# Fitting a nanobody to a glyoxalase-family protein

The target is a fungal protein, from leotiomyceta, containing a glyoxalase/fosfomycin resistance/dioxygenase domain. The site spans strands rich in aromatic side chains and histidines, along with neighbouring loops.

Target sequence: MPLDHFSVIVPAAKLDGMVEFLISSLGHLGFKEHMRPIPTVIGMGDAMPFLWLYGAEAAEGDVATTQEKLIKMQHIAFTAENAEQVRAYHAAALKAGGTCNGAPGPRPQYHPGYYGAFVLDPVCGINVEVVCHSCVGEA

Starting nanobody: EVQLVESGGGLVQTGGSLRLSCTASGSTIEDLVMGWYRQVPGTQYELVAGIDNVGKTYYEDSVKGRFTISRDNAKNTLYLQMNSLKPEDTGMYYCAGLDLRSFRMSWGQGTQVTVSS

In silico complex, binder last:
């Protein structure tokens, strides 16, 4: 069950420094920047973007509300071999008290074989995904 | 099916205007970080304009003041208003969205913008 992709929250003002550090320290392993959908969100990795830097801007106001918003940007995804494993994750996570954030199913908008499920953990509300990449035609 | 569909490209004279549209189906654009990307002659995609899930906008320096990105959540459509067009703006323009639940990108098939002298 390898790690598939995940997000890391970084102060927006420190994003460029973080990118420079990661490229300098990991570039010999093939690590690079792939894209910036917007200047404050950066996809990095080797053959595909697996590390997403989310730049958090300075917040004003309620601390608890700010923490909730940042935790919702935390994302961890694990690779499954097949759709049955994805469905088994979702069922087990709900039984463990998690909140459904996306039922097991195809996500062809990402790529044709993408089959995933999402559950918010019952302790912190972190968005945990399990994804199969070879699930073309699965329901 | 979930997909992004661009329209509004075409041939236009220098100084002219175009409005690109990107309509999402099967997904709500208000949950996405969205943008317009153009393929630079050669190989690279570059962000032209972006809008995050709370409406903050971003622009490449070369288009600031000329291009405006906007979003109509009721129509599930992203727009790029392109004014004062230059030959350097010629390219294939792609609509794309990053889903902040999955941190996965969805791409349209692109629309051609050609600006003649």
């Amino acid at each position: 069950m390898p790690l598939d992709h995940f997000s890391v929250i970084v102060p927006a003002a420190k994003l460029d420094g973080m990118v420079e550090f990661l490229i300098s320290s990991l570039g010999h392993l093939g690590f690079k920047e792939h894209m910036r959908p917007i200047p404050t969100v950066i996809g990095m990795g080797d053959a595909m973007p697996f590390l997403w830097l989310y730049g958090a801007e300075a917040a004003e106001g309620d601390v608890a509300t700010t923490q909730e918003k940042l935790i919702k940007m935390q994302h961890i995804a694990f690779t499954a071999e097949n759709a049955e494993q994805v469905r088994a994750y979702h069922a087990a996570a709900l039984k463990a008290g998690g909140t459904c954030n996306g039922a097991p199913g195809p996500r062809p908008q990402y790529h044709p074989g993408y089959y995933g499920a999402f559950v918010l953990d019952p302790v912190c509300g972190i968005n945990v995904e399990v994804v199969c990449h070879s699930c073309v035609g699965e329901a | 099916e979930v997909q992004l569909v661009e329209s509004g490209g075409g041939l236009v004279q220098t100084g002219g205007s175009l409005r690109l549209s990107c309509t999402a189906s099967g997904s709500t654009i208000e949950d996405l970080v969205m943008g317009w990307y153009r393929q630079v002659p050669g190989t690279q995609y570059e962000l032209v304009a972006g809008i995050d899930n709370v409406g903050k906008t971003y622009y490449e320096d070369s288009v600031k003041g000329r291009f405006t990105i906007s979003r109509d959540n009721a129509k599930n459509t992203l727009y790029l208003q392109m004014n004062s067009l230059k030959p350097e703006d010629t390219g294939m323009y792609y609509c794309a969205g990053l889903d902040l639940r999955s941190f996965r990108m969805s791409w349209g098939q692109g629309t051609q913008v050609t600006v003649s002298s």

Numbering runs sequentially along each chain, and residues belong to the binder unless marked as the target's. All structures and binding outcomes here come from computational prediction rather than measurement.

## The target's loop and helix contacts

Problem: True or false: Y58R with L100R strengthens predicted binding.

Solution: False; predicted binding gets much weaker. In CDR2, Y58 rests against target I38 and P39; arginine trades the isoleucine contact for a hydrogen bond to the target's R36 backbone. In CDR3, R100 loses leucine's contact with target M73. Framework Y37 also releases target P37, and K56 loses its salt bridge to target E57. Either mutation could be responsible.

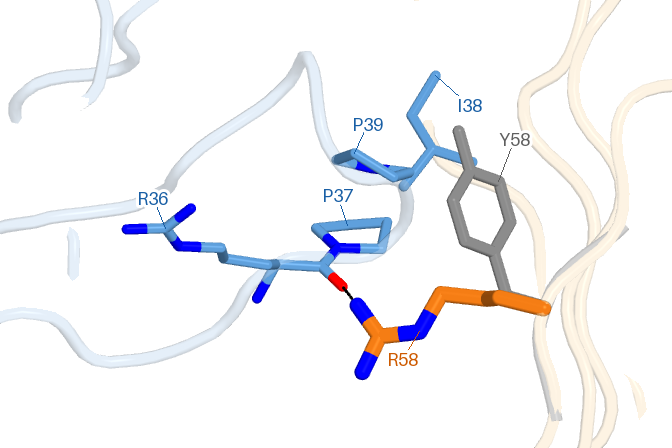
Y58R near target R36 to P39, with the old binder overlaid on the new pose, the old side chain gray, the new orange and target residues blue. Here and below, any dashes link polar atoms that lie close in one sampled model; some don't hold up in repeat predictions, and the text doesn't count them.

Problem: Does the L100F variant enhance binding?

Solution: No, it reduces predicted binding. The ring keeps target M73 and reaches target Y54, but S106 loses its hydrogen bond to the target's Q109 backbone. Extra bulk may displace CDR3.

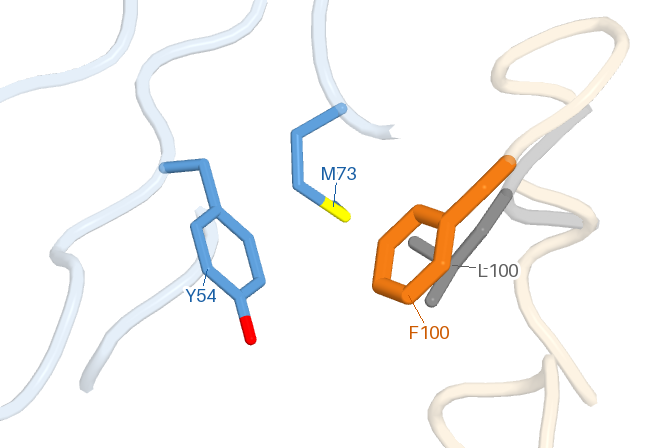
L100F beside target Y54 and M73.

Problem: Rank V33I with V54N against the current lead: which binds more strongly?

Solution: The variant is predicted to be stronger and becomes the current lead. In CDR1, isoleucine keeps valine's contact with target I38 and adds target V41, plausibly filling a small hydrophobic gap. Position 54 in CDR2 has no consistent contact before or after, though its contribution cannot be separated.

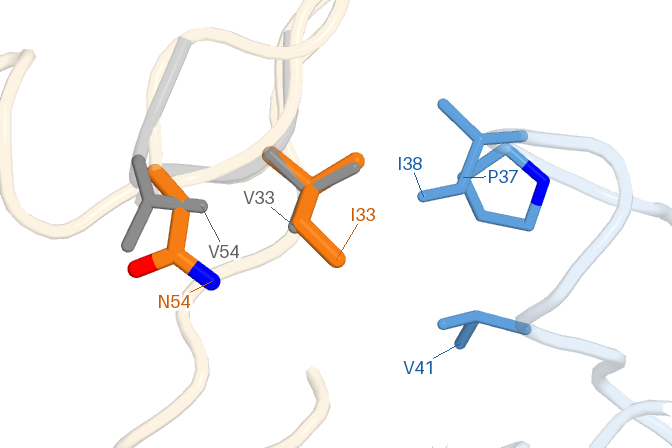
V33I and V54N with target P37, I38 and V41.

## CDR3 and the target's strands

Problem: What does M105F do to binding?

Solution: It weakens predicted binding. M105 in CDR3 nestles against target M35, P37 and W52, while phenylalanine keeps only the first. A rigid ring may follow this surface less well than a flexible chain.

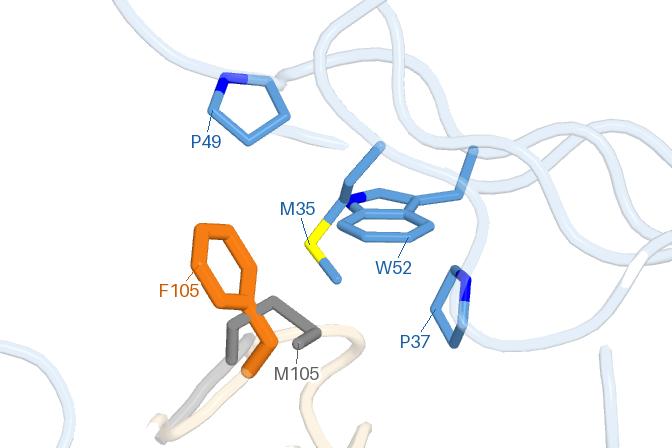
M105F near target M35, P37 and W52.

Problem: Relative to the current lead, would F103R be expected to raise or lower binding?

Solution: Lower it, most likely, and by a lot. F103 in CDR3 sits among target S7, W52 and H75, with a backbone hydrogen bond to the tryptophan. The variant cannot be placed reliably, perhaps because these aromatic surroundings accommodate a charge poorly.

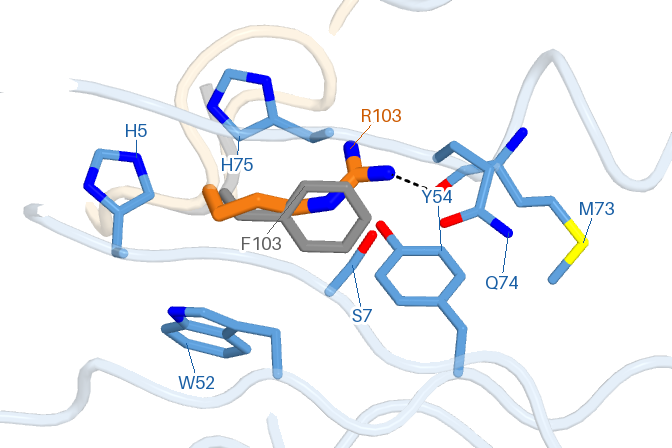
F103R with target S7, W52 and H75.

Problem: How would binding shift if the binder took on M105E?

Solution: It is predicted to weaken sharply. Glutamate retains target M35 but loses target P37 and W52, although Y37 gains a hydrogen bond to the target's R36 backbone. Holding a carboxylate against this nonpolar patch is probably costly.

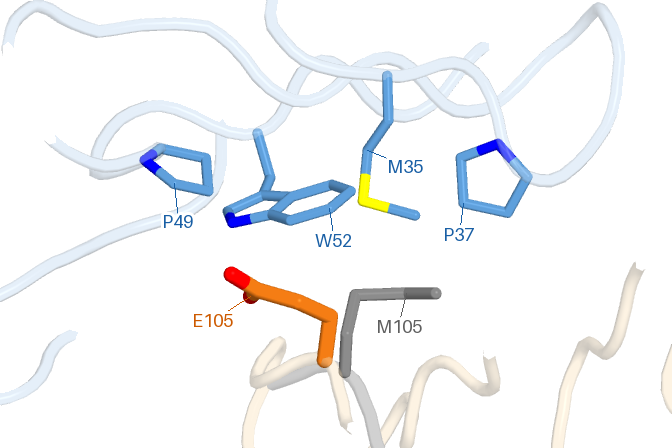
M105E near target M35, P37 and W52.

Problem: True or false: I33R with F103L strengthens predicted binding.

Solution: False; predicted binding gets far weaker. I33 normally meets target I38 and V41, and F103 meets target S7, W52 and H75. The variant's placement is too uncertain to read new contacts, so the added charge, the missing ring or both could matter.

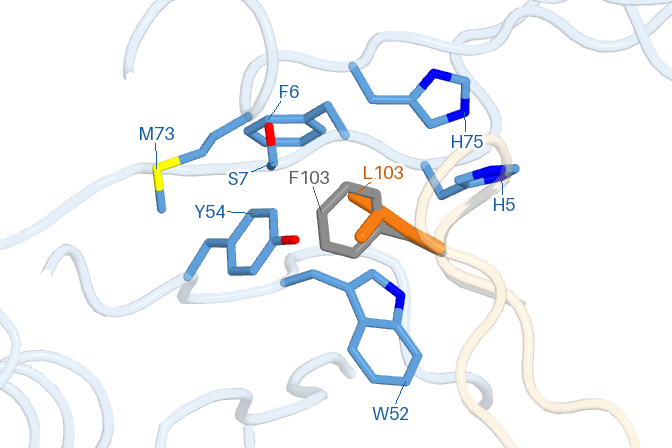
F103L with target S7, W52 and H75.

## The loops around the site

Problem: Does the Y58E variant enhance binding?

Solution: No, it greatly reduces predicted binding. Tyrosine covers target I38 and P39, whereas glutamate only grazes the proline. Y37 also loses its hydrogen bond, and M105 its packing, with target P37. As with Y58R, this suggests the hydrophobic loop prefers a ring to a charge.

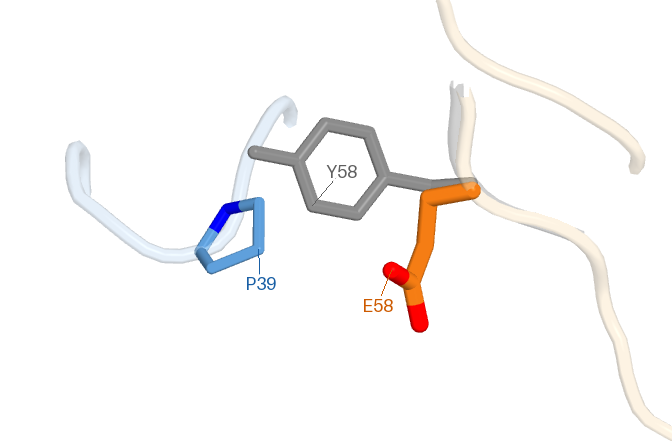
Y58E near target P39, with the old binder overlaid on the new pose.

Problem: Rank D99F against the current lead: which binds more strongly?

Solution: The variant appears stronger in the prediction and is carried forward. This CDR3 mutation gives up a hydrogen bond to target Y110 but stays against that ring and adds target Q109. Broader packing probably outweighs a polar bond that competes with water.

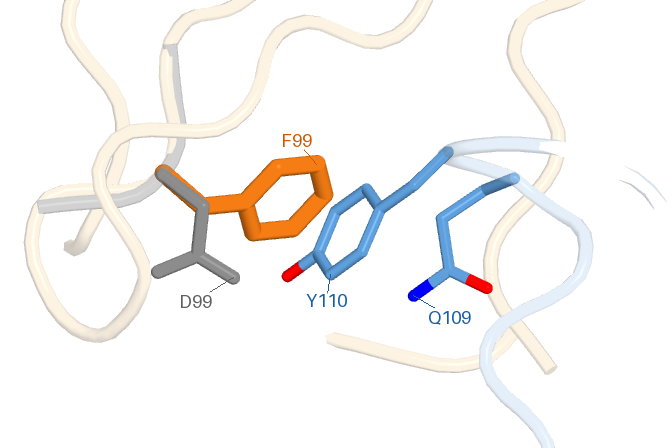
D99F beside target Q109 and Y110.

## Along CDR3 and into CDR1

Problem: What does L98M do to binding?

Solution: Nothing notable; predicted binding holds steady, and L98 stays. Methionine keeps target P37 and W52 and adds target V41, while F103 loses its backbone hydrogen bond to target W52. The changes may cancel.

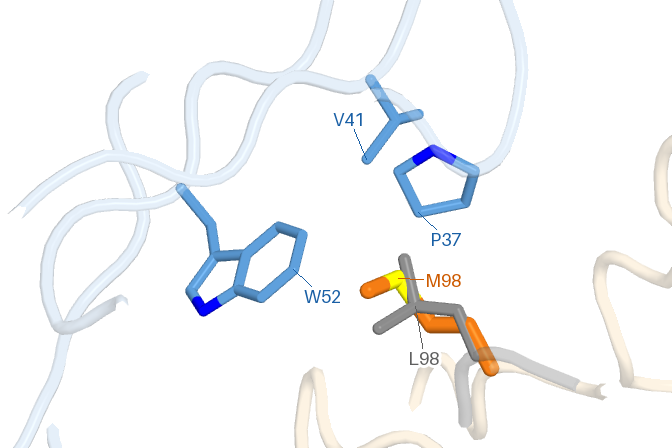
L98M among target P37, V41 and W52.

Problem: Relative to the current lead, would S102R be expected to raise or lower binding?

Solution: Lower it, most likely. Arginine preserves serine's hydrogen bonds to target H5, H75 and Y110. It also takes over R101's bond to the target's N101 backbone and its place near the like charge of target R107, while R101 shifts to target K72 and G125. Small serine may avoid this crowding.

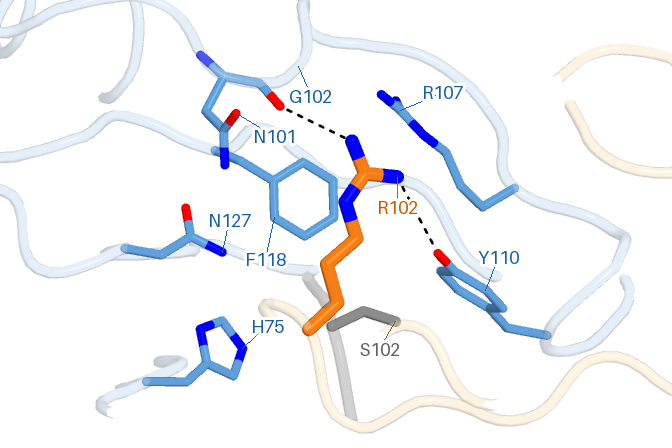
S102R near target N101, R107 and Y110.

Problem: How would binding shift if the binder took on F103I and M105T?

Solution: It is expected to weaken greatly. Isoleucine keeps the aromatic neighbours but exchanges target S7 for target H5 and F6; threonine exchanges target P37 for target W52. Hydrogen bonds from R101 to target H75 and S106 to target Q109 disappear. Two shorter, branched side chains may reseat CDR3, though neither is tested alone.

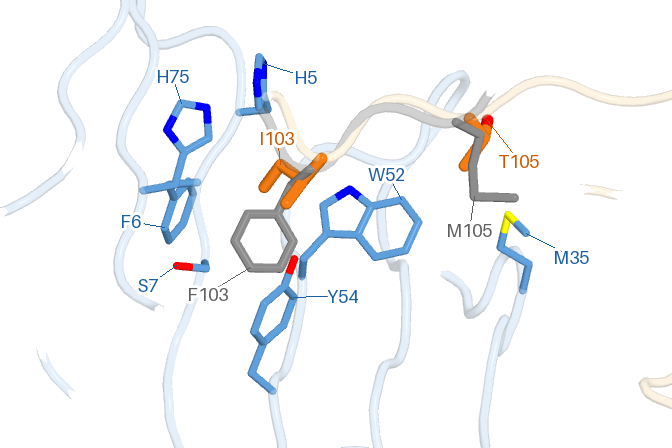
F103I and M105T with target M35, W52, Y54 and H75.

Problem: True or false: I33M strengthens predicted binding.

Solution: False; predicted binding gets much weaker. Methionine retains target I38 and V41 and even adds target Y54, so the contacts do not explain the drop. A compact, branched shape may matter here.

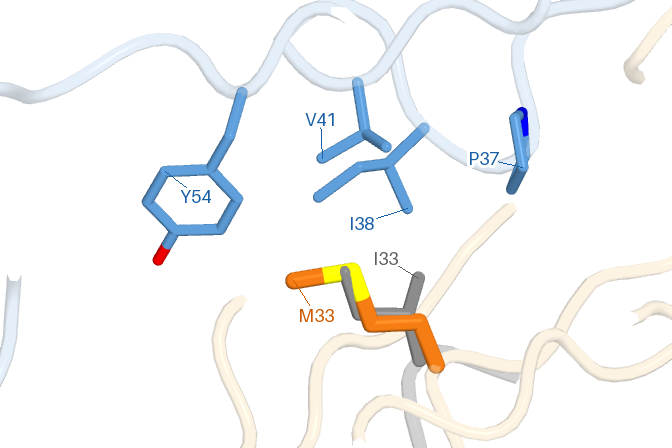
I33M near target I38, V41 and Y54.

Problem: Does the M105F variant enhance binding now that F99 is present?

Solution: No, it again reduces predicted binding. This time the ring keeps target M35 and P37 and adds target W52, but packing is lost between E1 and target P108, and between S106 and target Q109. Accommodating the ring may pull the binder from that loop.

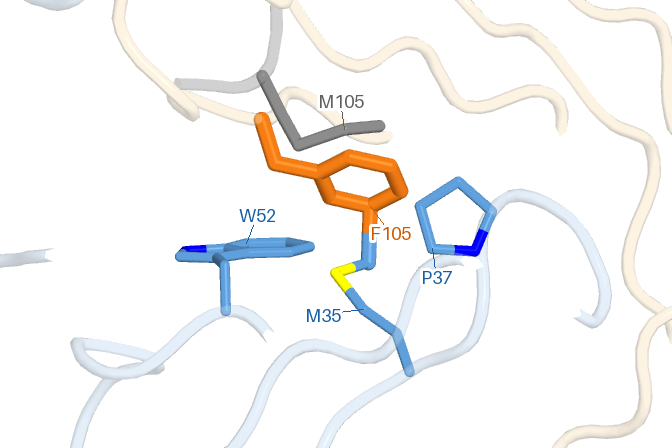
M105F with target M35, P37 and W52.

## The rim and centre of the interface

Problem: Rank S27Y against the current lead: which binds more strongly?

Solution: The variant is computed to be stronger and becomes the current lead. S27 in CDR1 makes no consistent contact, whereas tyrosine reaches target Q109. V2 replaces E1 against target P108, and M105 regains target W52. The larger side chain probably extends the interface at its edge.

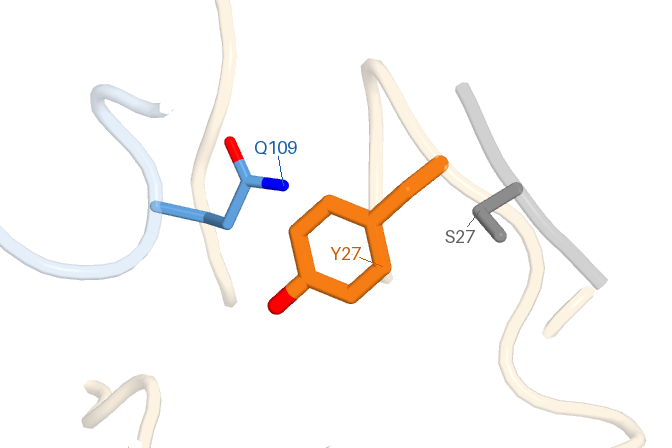
S27Y beside target Q109.

Problem: What does F103L with R104K do to binding?

Solution: It weakens predicted binding. Leucine keeps phenylalanine's contacts and adds target H5 and F6. Lysine still lies against target H5, Y110 and Y114 but lacks arginine's hydrogen bond to the target's P49 backbone. Losing that bond, the ring or both could explain the result.

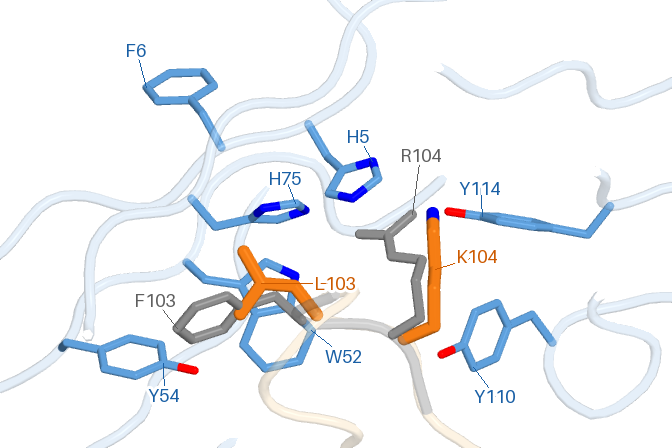
F103L and R104K with target H5, W52, Y110 and Y114.

Problem: Relative to the current lead, would I51L be expected to raise or lower binding?

Solution: Neither; predicted binding is about unchanged, and I51 stays. Both side chains at this CDR2 position only brush target I38, so the swap probably matters little to the interface.

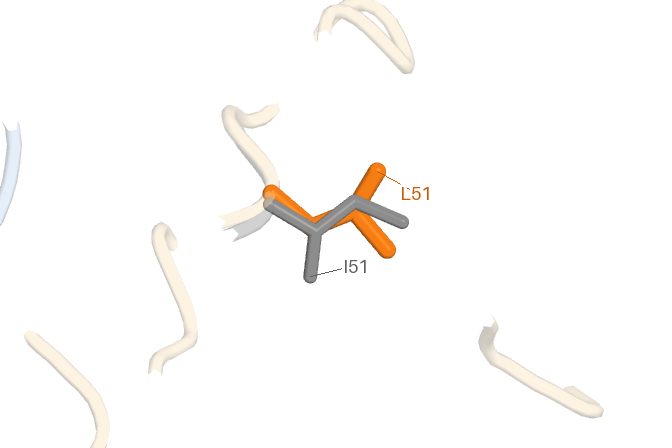
I51L, with no target residue close enough to draw.

## What this target wants

The best design overall carries S27Y, V33I, V54N and D99F. Its predicted binding is far better than the starting nanobody's, and its interface is modelled with confidence.

Final sequence: EVQLVESGGGLVQTGGSLRLSCTASGYTIEDLIMGWYRQVPGTQYELVAGIDNNGKTYYEDSVKGRFTISRDNAKNTLYLQMNSLKPEDTGMYYCAGLFLRSFRMSWGQGTQVTVSS

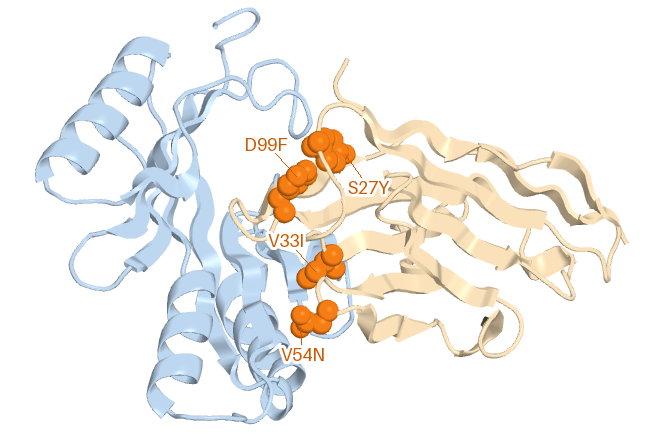
The final complex, with the target pale blue, the binder pale orange and the mutated side chains as orange spheres.

The predictions favor a CDR3 centred on aromatic F103, against target W52, Y54 and H75. Around it, they support leucine at 100, small serine at 102, flexible methionine at 105, and leucine or methionine at 98. R101 and R104 supply hydrogen bonds, though neither is tested alone.

On the flanks, they favor compact isoleucine at 33 and tyrosine at 58 against the target's P37 to V41 stretch, plus rings at 27 and 99 against the target's loop around Q109. They disfavor charges on the hydrophobic patches, longer side chains at 33 or 102, and phenylalanine at 100 or 105, even where the mutation adds contacts.